# Shaping a minibinder for the flagellar export chaperone FliS

The target is the flagellar export chaperone FliS from Eubacteriales.

Target sequence: MINPYSEYKKQSVTTMTPVEVVIKLYSEIERQLAIAISSVEAKDNMKANAAFIKAEDCIDALRESLDMSIPISQELERYYIFFYKEIVKANVSKDCAEVKKIIPLVGELRDAFTQISQMTRAEIEEQDAKNHKKKGAV

Starting binder sequence: MSEERSPEELKRMLLRILKGDSEEAFRKGEDVLIRILLEDIGGKIPSKMDEEERRRILRRIFE

Modelled complex:
């Protein structure tokens, strides 16, 4: 059992926010696809299959976490469906040409969520305060 | 894919998702990350995991 009670880890003991989970899932997809590509090149099909399946599972988790009552989530789901299908095809064919193109697209999404995660609490609270004050003043 | 959307539109889209989030809504994502970590280090995937152990593993993942 790992000892997580070290004092030097206090700055990382906070609960993971949903955006941090999303960012980590994107990072894991990129990592697993890189592993899968290397494994295909090394002709290690068992390792490649495991890596592709892990990437597929991350995409499933991203889809399952979408609040489909939010219109933007429908567009995000279309991207996830595309990624999933291309990864499944690559795992069946062991042809990584399209997966190599998908990795930077996943990276763009990760970067976008990272930028949002860097928005300060003041920015988020300021937006909420404006919305509340606007309704109260009108 | 990204060529079709302005950076401003993408940012607005993603910001709306943050406002709708909850810890429970992202639990499946956490479960997948936990499984991947445990498989990577050769550990067993327990059939049940209490919340304290879950948080310890998640903390390690996000280090």
């Amino acid at each position: 059992m790992i000892n997580p009670y070290s004092e030097y880890k206090k700055q990382s003991v906070t609960t993971m926010t949903p955006v941090e989970v999303v960012i980590k899932l994107y990072s894991e997809i990129e990592r697993q696809l890189a592993i899968a590509i290397s494994s295909v090149e090394a002709k290690d099909n068992m390792k490649a299959n495991a890596a592709f399946i892990k990437a597929e599972d991350c995409i499933d988790a991203l889809r399952e976490s979408l609040d489909m009552s939010i219109p933007i989530s429908q567009e995000l789901e279309r991207y996830y469906i595309f990624f999933y299908k291309e990864i499944v095809k690559a795992n069946v064919s062991k042809d990584c040409a399209e997966v190599k193109k998908i990795i930077p697209l996943v990276g763009e999404l990760r970067d976008a969520f990272t930028q949002i995660s860097q928005m300060t609490r003041a920015e988020i609270e300021e937006q909420d305060a404006k919305n509340h004050k606007k309704k109260g003043a009108v | 894919m990204s060529e079709e959307r302005s950076p401003e539109e993408l940012k607005r889209m993603l910001l709306r998702i943050l406002k709708g989030d909850s810890e429970e809504a992202f639990r499946k994502g956490e479960d997948v990350l936990i499984r991947i970590l445990l498989e990577d280090i050769g550990g067993k995937i327990p059939s049940k995991m209490d919340e304290e152990e879950r948080r310890r593993i998640l903390r390690r993942i996000f280090e």

All structures and binding outcomes here are computed predictions, with no measured affinities behind them.

## Helix 2 and the N-terminal loop

Step 1. Binder F26, in helix 2, rests against target P18, V21, V22 and S65. What does adding a hydroxyl with F26Y do?

Prediction: Predicted affinity holds about level, so the starting sequence remains the working design. Y26 keeps target P18 and V21, suggesting that either ring suits this nonpolar patch.

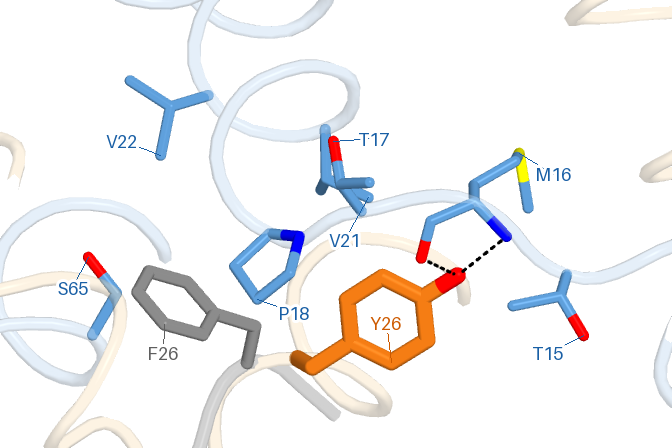
F26Y, with the old side chain gray, the new one orange, and target residues including P18, V21 and S65 blue. Each close-up shows one of several predicted models, with close polar atoms joined by dashes; some don't hold up in repeat predictions, and the text doesn't count them.

Step 2. Binder K28 lies against target A61 and E64, while in helix 3 R59 grazes target V13 and M16 and R60 has no stable contact. How does F26Y+K28H+R59K+R60N fare?

Prediction: It is comparable by the score and is not kept. H28 retains both neighbors and hydrogen-bonds to target E64, with no evident net benefit. K59 and N60 have no lasting partners.

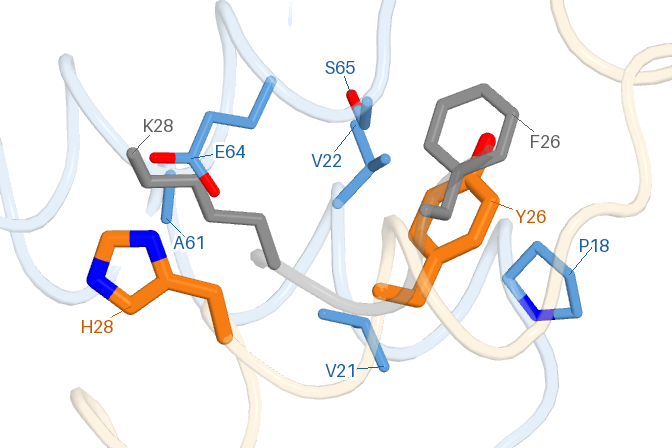
F26Y+K28H beside target P18, V21, A61 and E64.

Step 3. Binder M1 touches target Y79, R12 has no steady partner, and I36 sits against target E28 and K54. What follows from M1F+R12L+I36Q?

Prediction: Predicted affinity decreases, and the binder cannot be placed reliably. Losing the nonpolar packing of I36 is one possible cause, though no replacement is isolated.

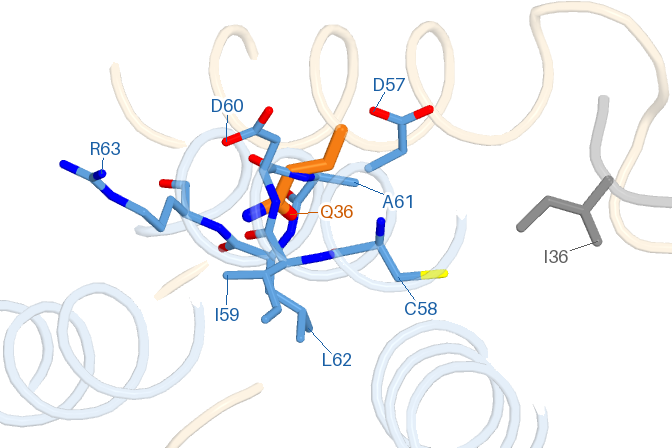
I36Q, laid onto the working design's pose, near target D57, C58 and A61.

Step 4. In binder helix 1, L10 makes no regular contact and G20 just brushes target D67. What if they change along with positions 1 and 26, in M1L+L10Q+G20S+F26Y?

Prediction: Predicted affinity increases, and this becomes the working design. L1 reaches target I72 and L109 as well as Y79, S20 meets target D67, and binder R16 settles against target I70. Broader hydrophobic packing by L1 may contribute; F26Y alone made little difference.

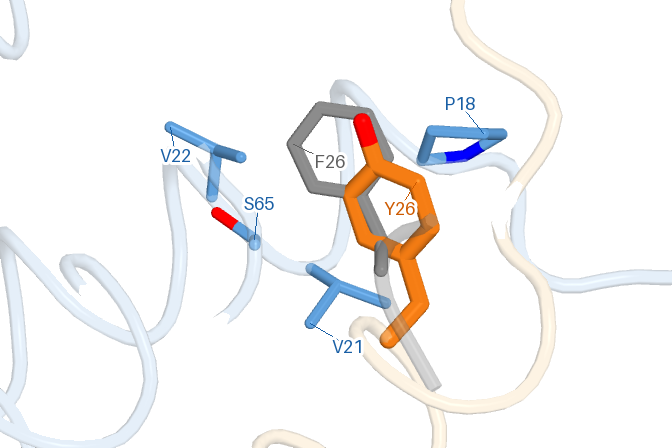
F26Y among target P18, V21, V22 and S65.

## The edges of the interface

Step 5. Binder R55, in helix 3, has no persistent target contact. Does R55Q matter?

Prediction: By the score, hardly at all, so R55 stays. Q55 touches target T14, while binder R16 loses target I70.

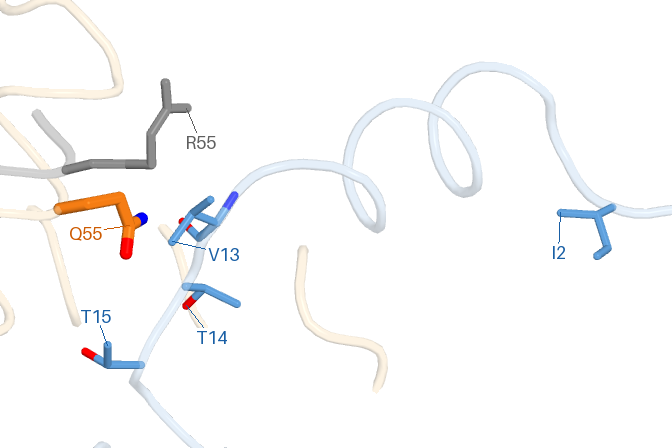
R55Q near target V13, T14 and T15.

Step 6. Binder L15, in helix 1, leans on target I116. What does the bulkier L15W bring?

Prediction: Predicted affinity is essentially unchanged, and L15 stays. Tryptophan also meets target I116, apparently finding no further partner for its larger ring.

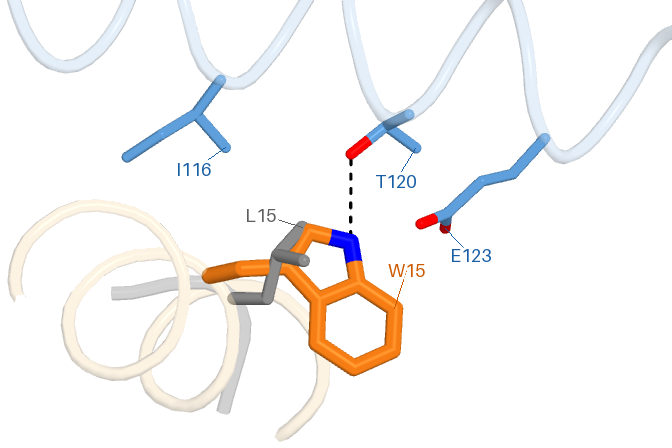
L15W beside target I116, T120 and E123.

## The contact faces of helices 1 and 2

Step 7. Binder M13 touches target I72, and G29 barely reaches target V21, L25 and A61. How does M13L+G29Q compare?

Prediction: The pair is superior by the score and is carried forward. L13 keeps target I72, while Q29 packs against all three neighbors and hydrogen-bonds to target S65. Glutamine plausibly fills space that glycine left empty, though neither replacement is tested alone.

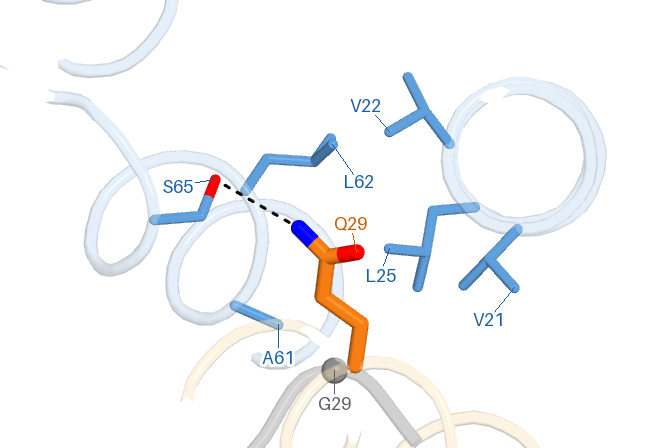
G29Q among target V21, L25, A61 and S65.

Step 8. Binder K11 contacts target Q115, I116 and M119, L13 covers target I72, R35 forms a salt bridge with target D57, and R55 skims target T14. What comes of K11Q+L13D+R35L+R55K?

Prediction: Predicted affinity decreases sharply. The binder shifts, L35 loses the salt bridge, and Q11 keeps only target I116. D13 puts a charge against nonpolar target I72, probably another cost.

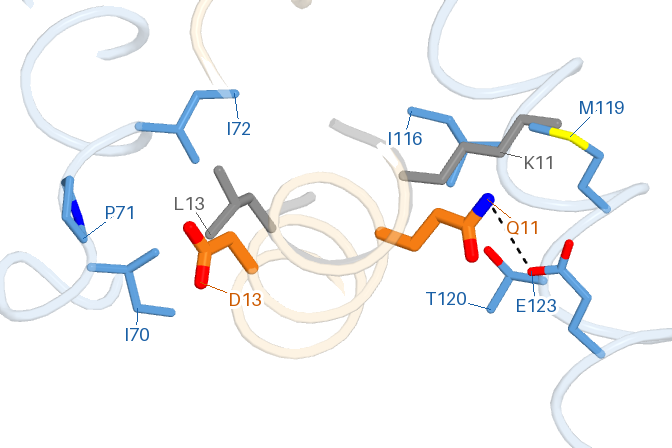
K11Q+L13D with target I70, I72, I116 and M119.

Step 9. Binder I17 nestles against target I72 and L76, whereas E3 has no stable partner and R55 only a glancing one. Where does E3D+I17V+R55Q land?

Prediction: It is inferior by the score. V17 meets target L66, I70 and S73 instead, and binder S20 loses target D67. Since R55Q was neutral earlier, the shorter side chain at 17 is a reasonable suspect.

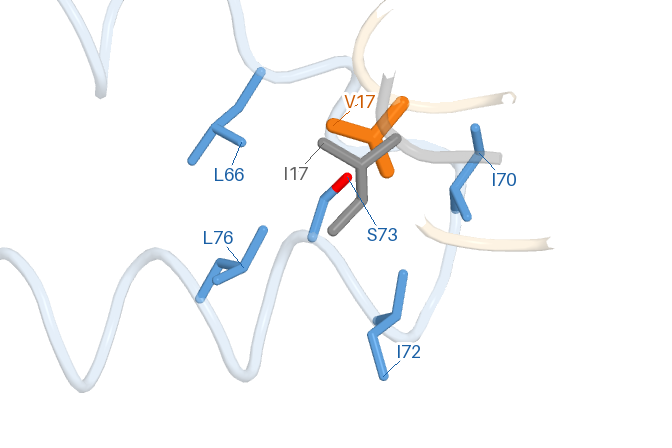
I17V among target L66, I70, I72, S73 and L76.

## The N-terminal loop and the helix faces

Step 10. Binder R5 forms a salt bridge with target E75, while E4 and L37 lack steady contacts. What is the effect of E4K+R5F+L37F?

Prediction: Predicted affinity increases, and all three join the working design. K4 takes over the bridge to target E75, despite the like charge of target R78 nearby, and F5 lies on target P71 and I72. The loop seems to gain hydrophobic packing while keeping a charge pair. F37 has no lasting contact.

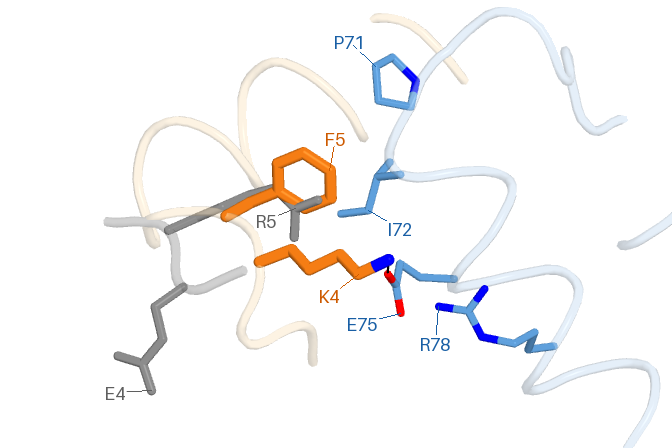
E4K+R5F beside target P71, I72, E75 and R78.

Step 11. In helix 2, binder L33 rests on target K24, L25 and E28, and I36 on target E28 and K54. How does L33M+I36Y do?

Prediction: It is far inferior by the score, and no dependable pose emerges. Tyrosine may be too bulky here, but there are no contacts to confirm that or to clear M33.

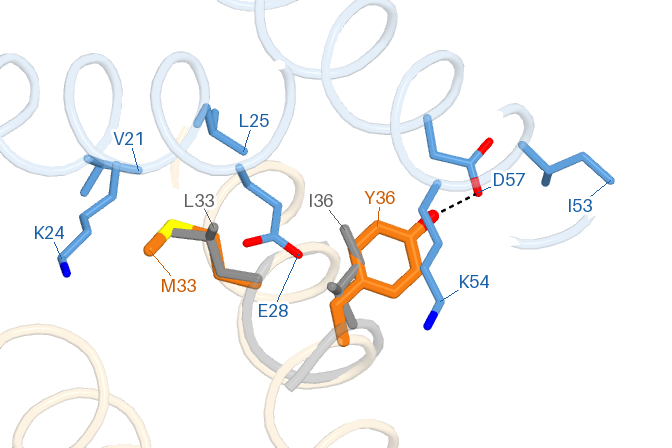
L33M+I36Y with target K24, L25, E28 and K54.

Step 12. Binder R16 lies along target I70, and A25 against target S65. What happens with R16Y+A25D?

Prediction: A large decrease in predicted affinity follows. The pose moves, with Y16 still on target I70 but D25 scarcely reaching target S65. A carboxylate may fit poorly where alanine sat, though either replacement could be responsible.

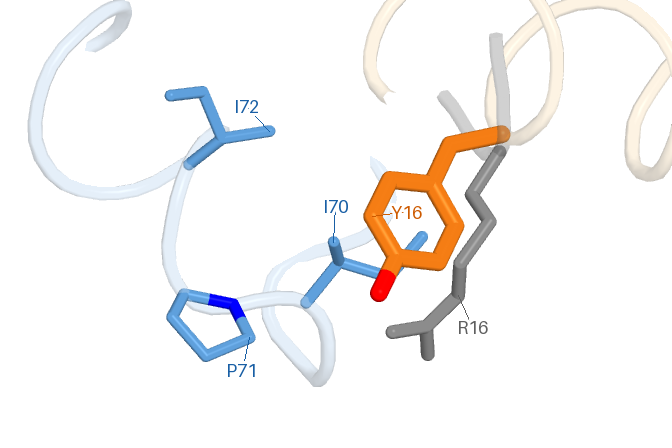
R16Y beside target I70, P71 and I72.

## Helix 1 and the target surface around I72

Step 13. Binder L13 and I17 share target I70 and I72, with I17 also touching target L66 and S73. Binder D40 bridges to target R31 and K54, and R55 meets target V13. What does L13Q+I17F+D40T+R55K yield?

Prediction: Predicted affinity decreases. Q13 gains a hydrogen bond to the backbone of target I72, F17 moves to target S65, L66 and F113, and T40 loses both salt bridges. Those lost charge pairs may outweigh the new bond.

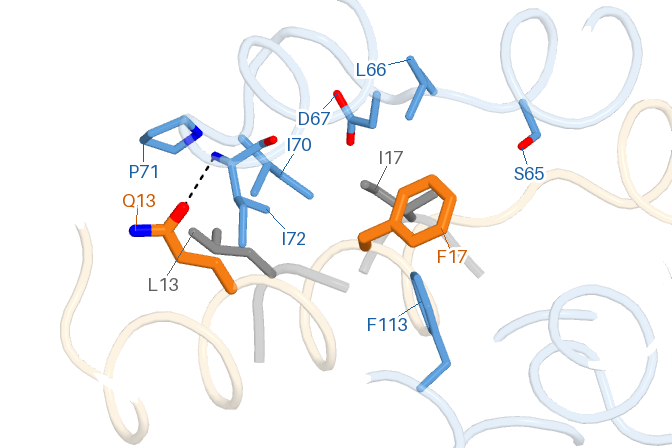
L13Q+I17F among target L66, I70, I72 and F113.

Step 14. Next to binder L13, L14 fits against target I72, F113 and I116. How does L13K+L14M turn out?

Prediction: By the score it is far inferior. The binder shifts, K13 barely meets target I72, and binder K4 loses its salt bridge. M14 keeps target F113 and I116. Together with step 8, this suggests that position 13 tolerates neither charge.

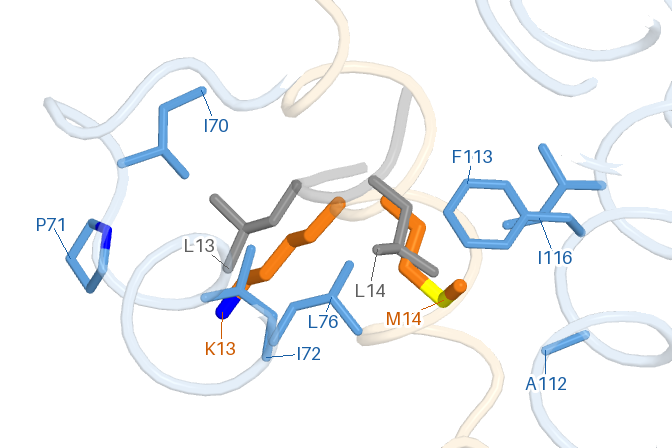
L13K+L14M near target I72, A112, F113 and I116.

Step 15. Binder I17 sits among target L66, I70, I72 and S73. What does I17V do alone?

Prediction: Predicted affinity decreases. V17 trades target I72 and S73 for L76 and F113, and gains a backbone hydrogen bond with target D67. Isoleucine's extra carbon seems to give the better fit, consistent with step 9.

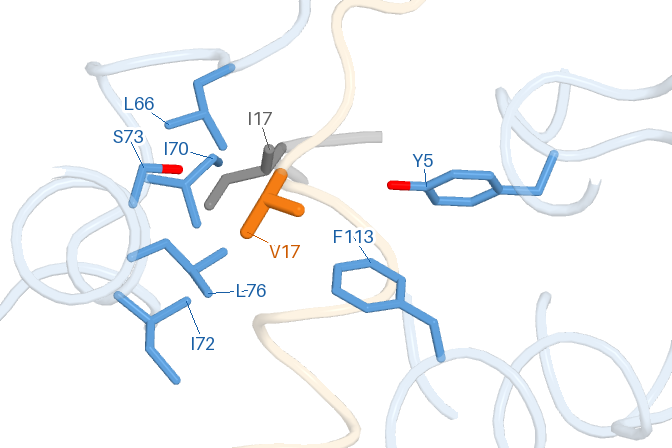
I17V with target L66, I70, I72, L76 and F113.

## The connecting loop and the ends of helix 2

Step 16. Binder D21, in the loop before helix 2, only grazes target S65. What about D21I?

Prediction: This replacement is superior by the score and enters the working design. I21 packs against target S65. The gain may come from closer packing, or from removing a charge that had no partner.

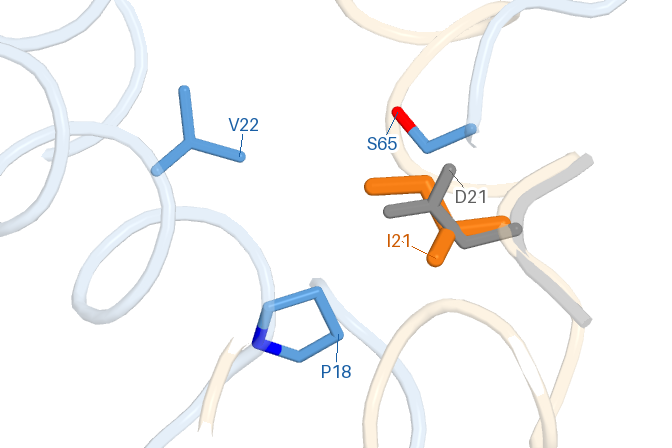
D21I near target P18, V22 and S65.

Step 17. Binder D40 pairs with target R31 and K54, hydrogen-bonds to target Q32 and lies near the like charge of target E28. Does the longer D40E change anything?

Prediction: Predicted affinity stays about the same, and D40 remains. E40 reproduces these interactions, so the charge probably matters more than the length.

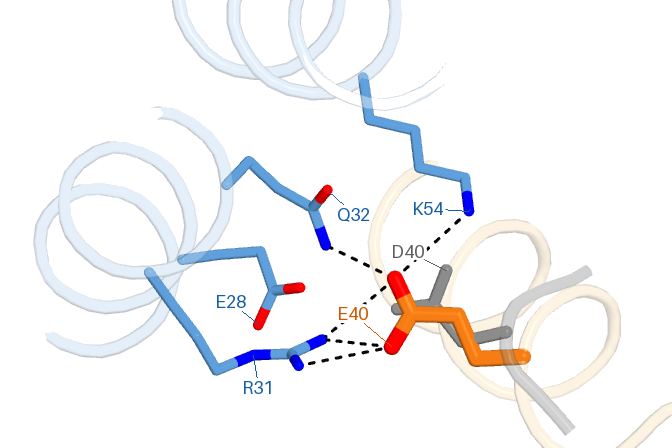
D40E among target E28, R31, Q32 and K54.

Step 18. Binder E23 touches the target's M1, and R55 brushes target T14. How does E23P+R55Q compare?

Prediction: It is about equal by the score and is not adopted. P23 gives up its contact, which suggests that the contact contributes little, and Q55 still only brushes target T14.

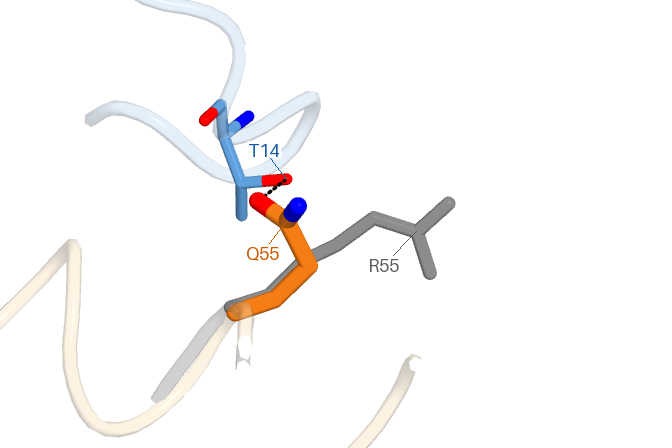
R55Q beside target T14.

Step 19. Binder I36 and D40 both engage target K54, while R55 remains peripheral. What results from I36Y+D40Q+R55W?

Prediction: Predicted affinity decreases greatly, with no reliable placement of the binder. Y36 recurs from step 11, and neutral Q40 cannot form salt bridges, but both explanations are inferences without contacts to support them.

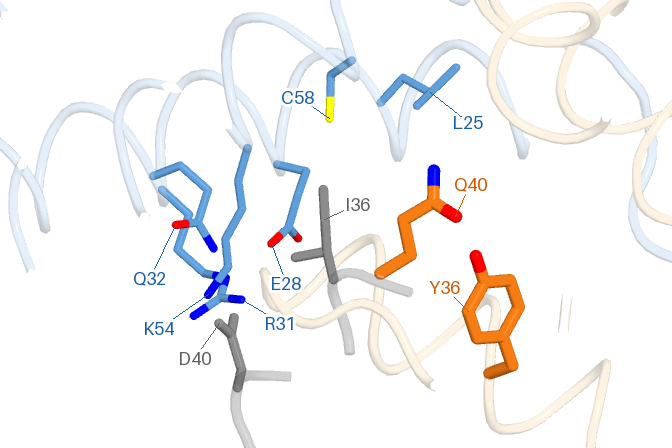
I36Y+D40Q, laid onto the working design's pose, near target E28, R31, Q32 and K54.

## What FliS wants from a binder

The best design comes from step 16 and is far superior to the start by the score. It carries M1L+E4K+R5F+L10Q+M13L+G20S+D21I+F26Y+G29Q+L37F.

Final binder sequence: LSEKFSPEEQKRLLLRILKSISEEAYRKQEDVLIRIFLEDIGGKIPSKMDEEERRRILRRIFE

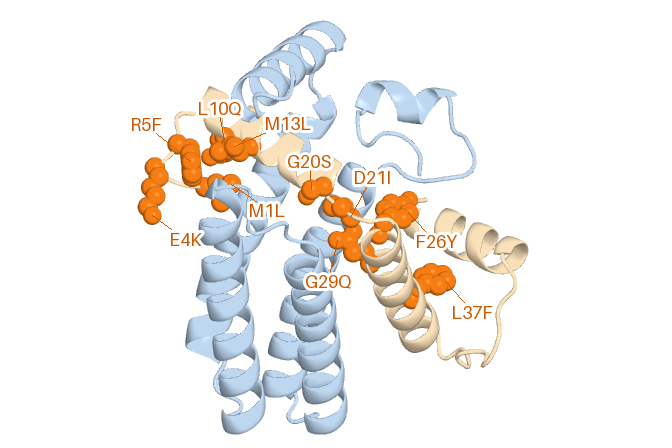
The whole final complex, with the target pale blue, the binder pale orange, and side chains that differ from the start as orange spheres.

The predictions favor hydrophobic cover over target I70, I72, Y79, F113 and I116, supplied by binder L1, F5, L13, L14, I17 and L18. They also prefer isoleucine to aspartate at binder position 21, against target S65.

Along helix 2, the favored pattern is an aromatic ring at 26 beside target P18, a glutamine at 29 that both packs and hydrogen-bonds, and aliphatic side chains at 33 and 36. Binder R35 faces target D57, and either acid at 40 pairs with target R31 and K54. In helix 3, binder I61 and F62 rest on target K24, though neither is varied.

The clearest thing to avoid is shortening binder I17 to valine. Predicted affinity also decreases in designs with a charged or polar residue at 13, aspartate at 25, glutamine or tyrosine at 36, or no charge at 35 or 40. Each of those comes with other replacements, so its individual cost remains uncertain.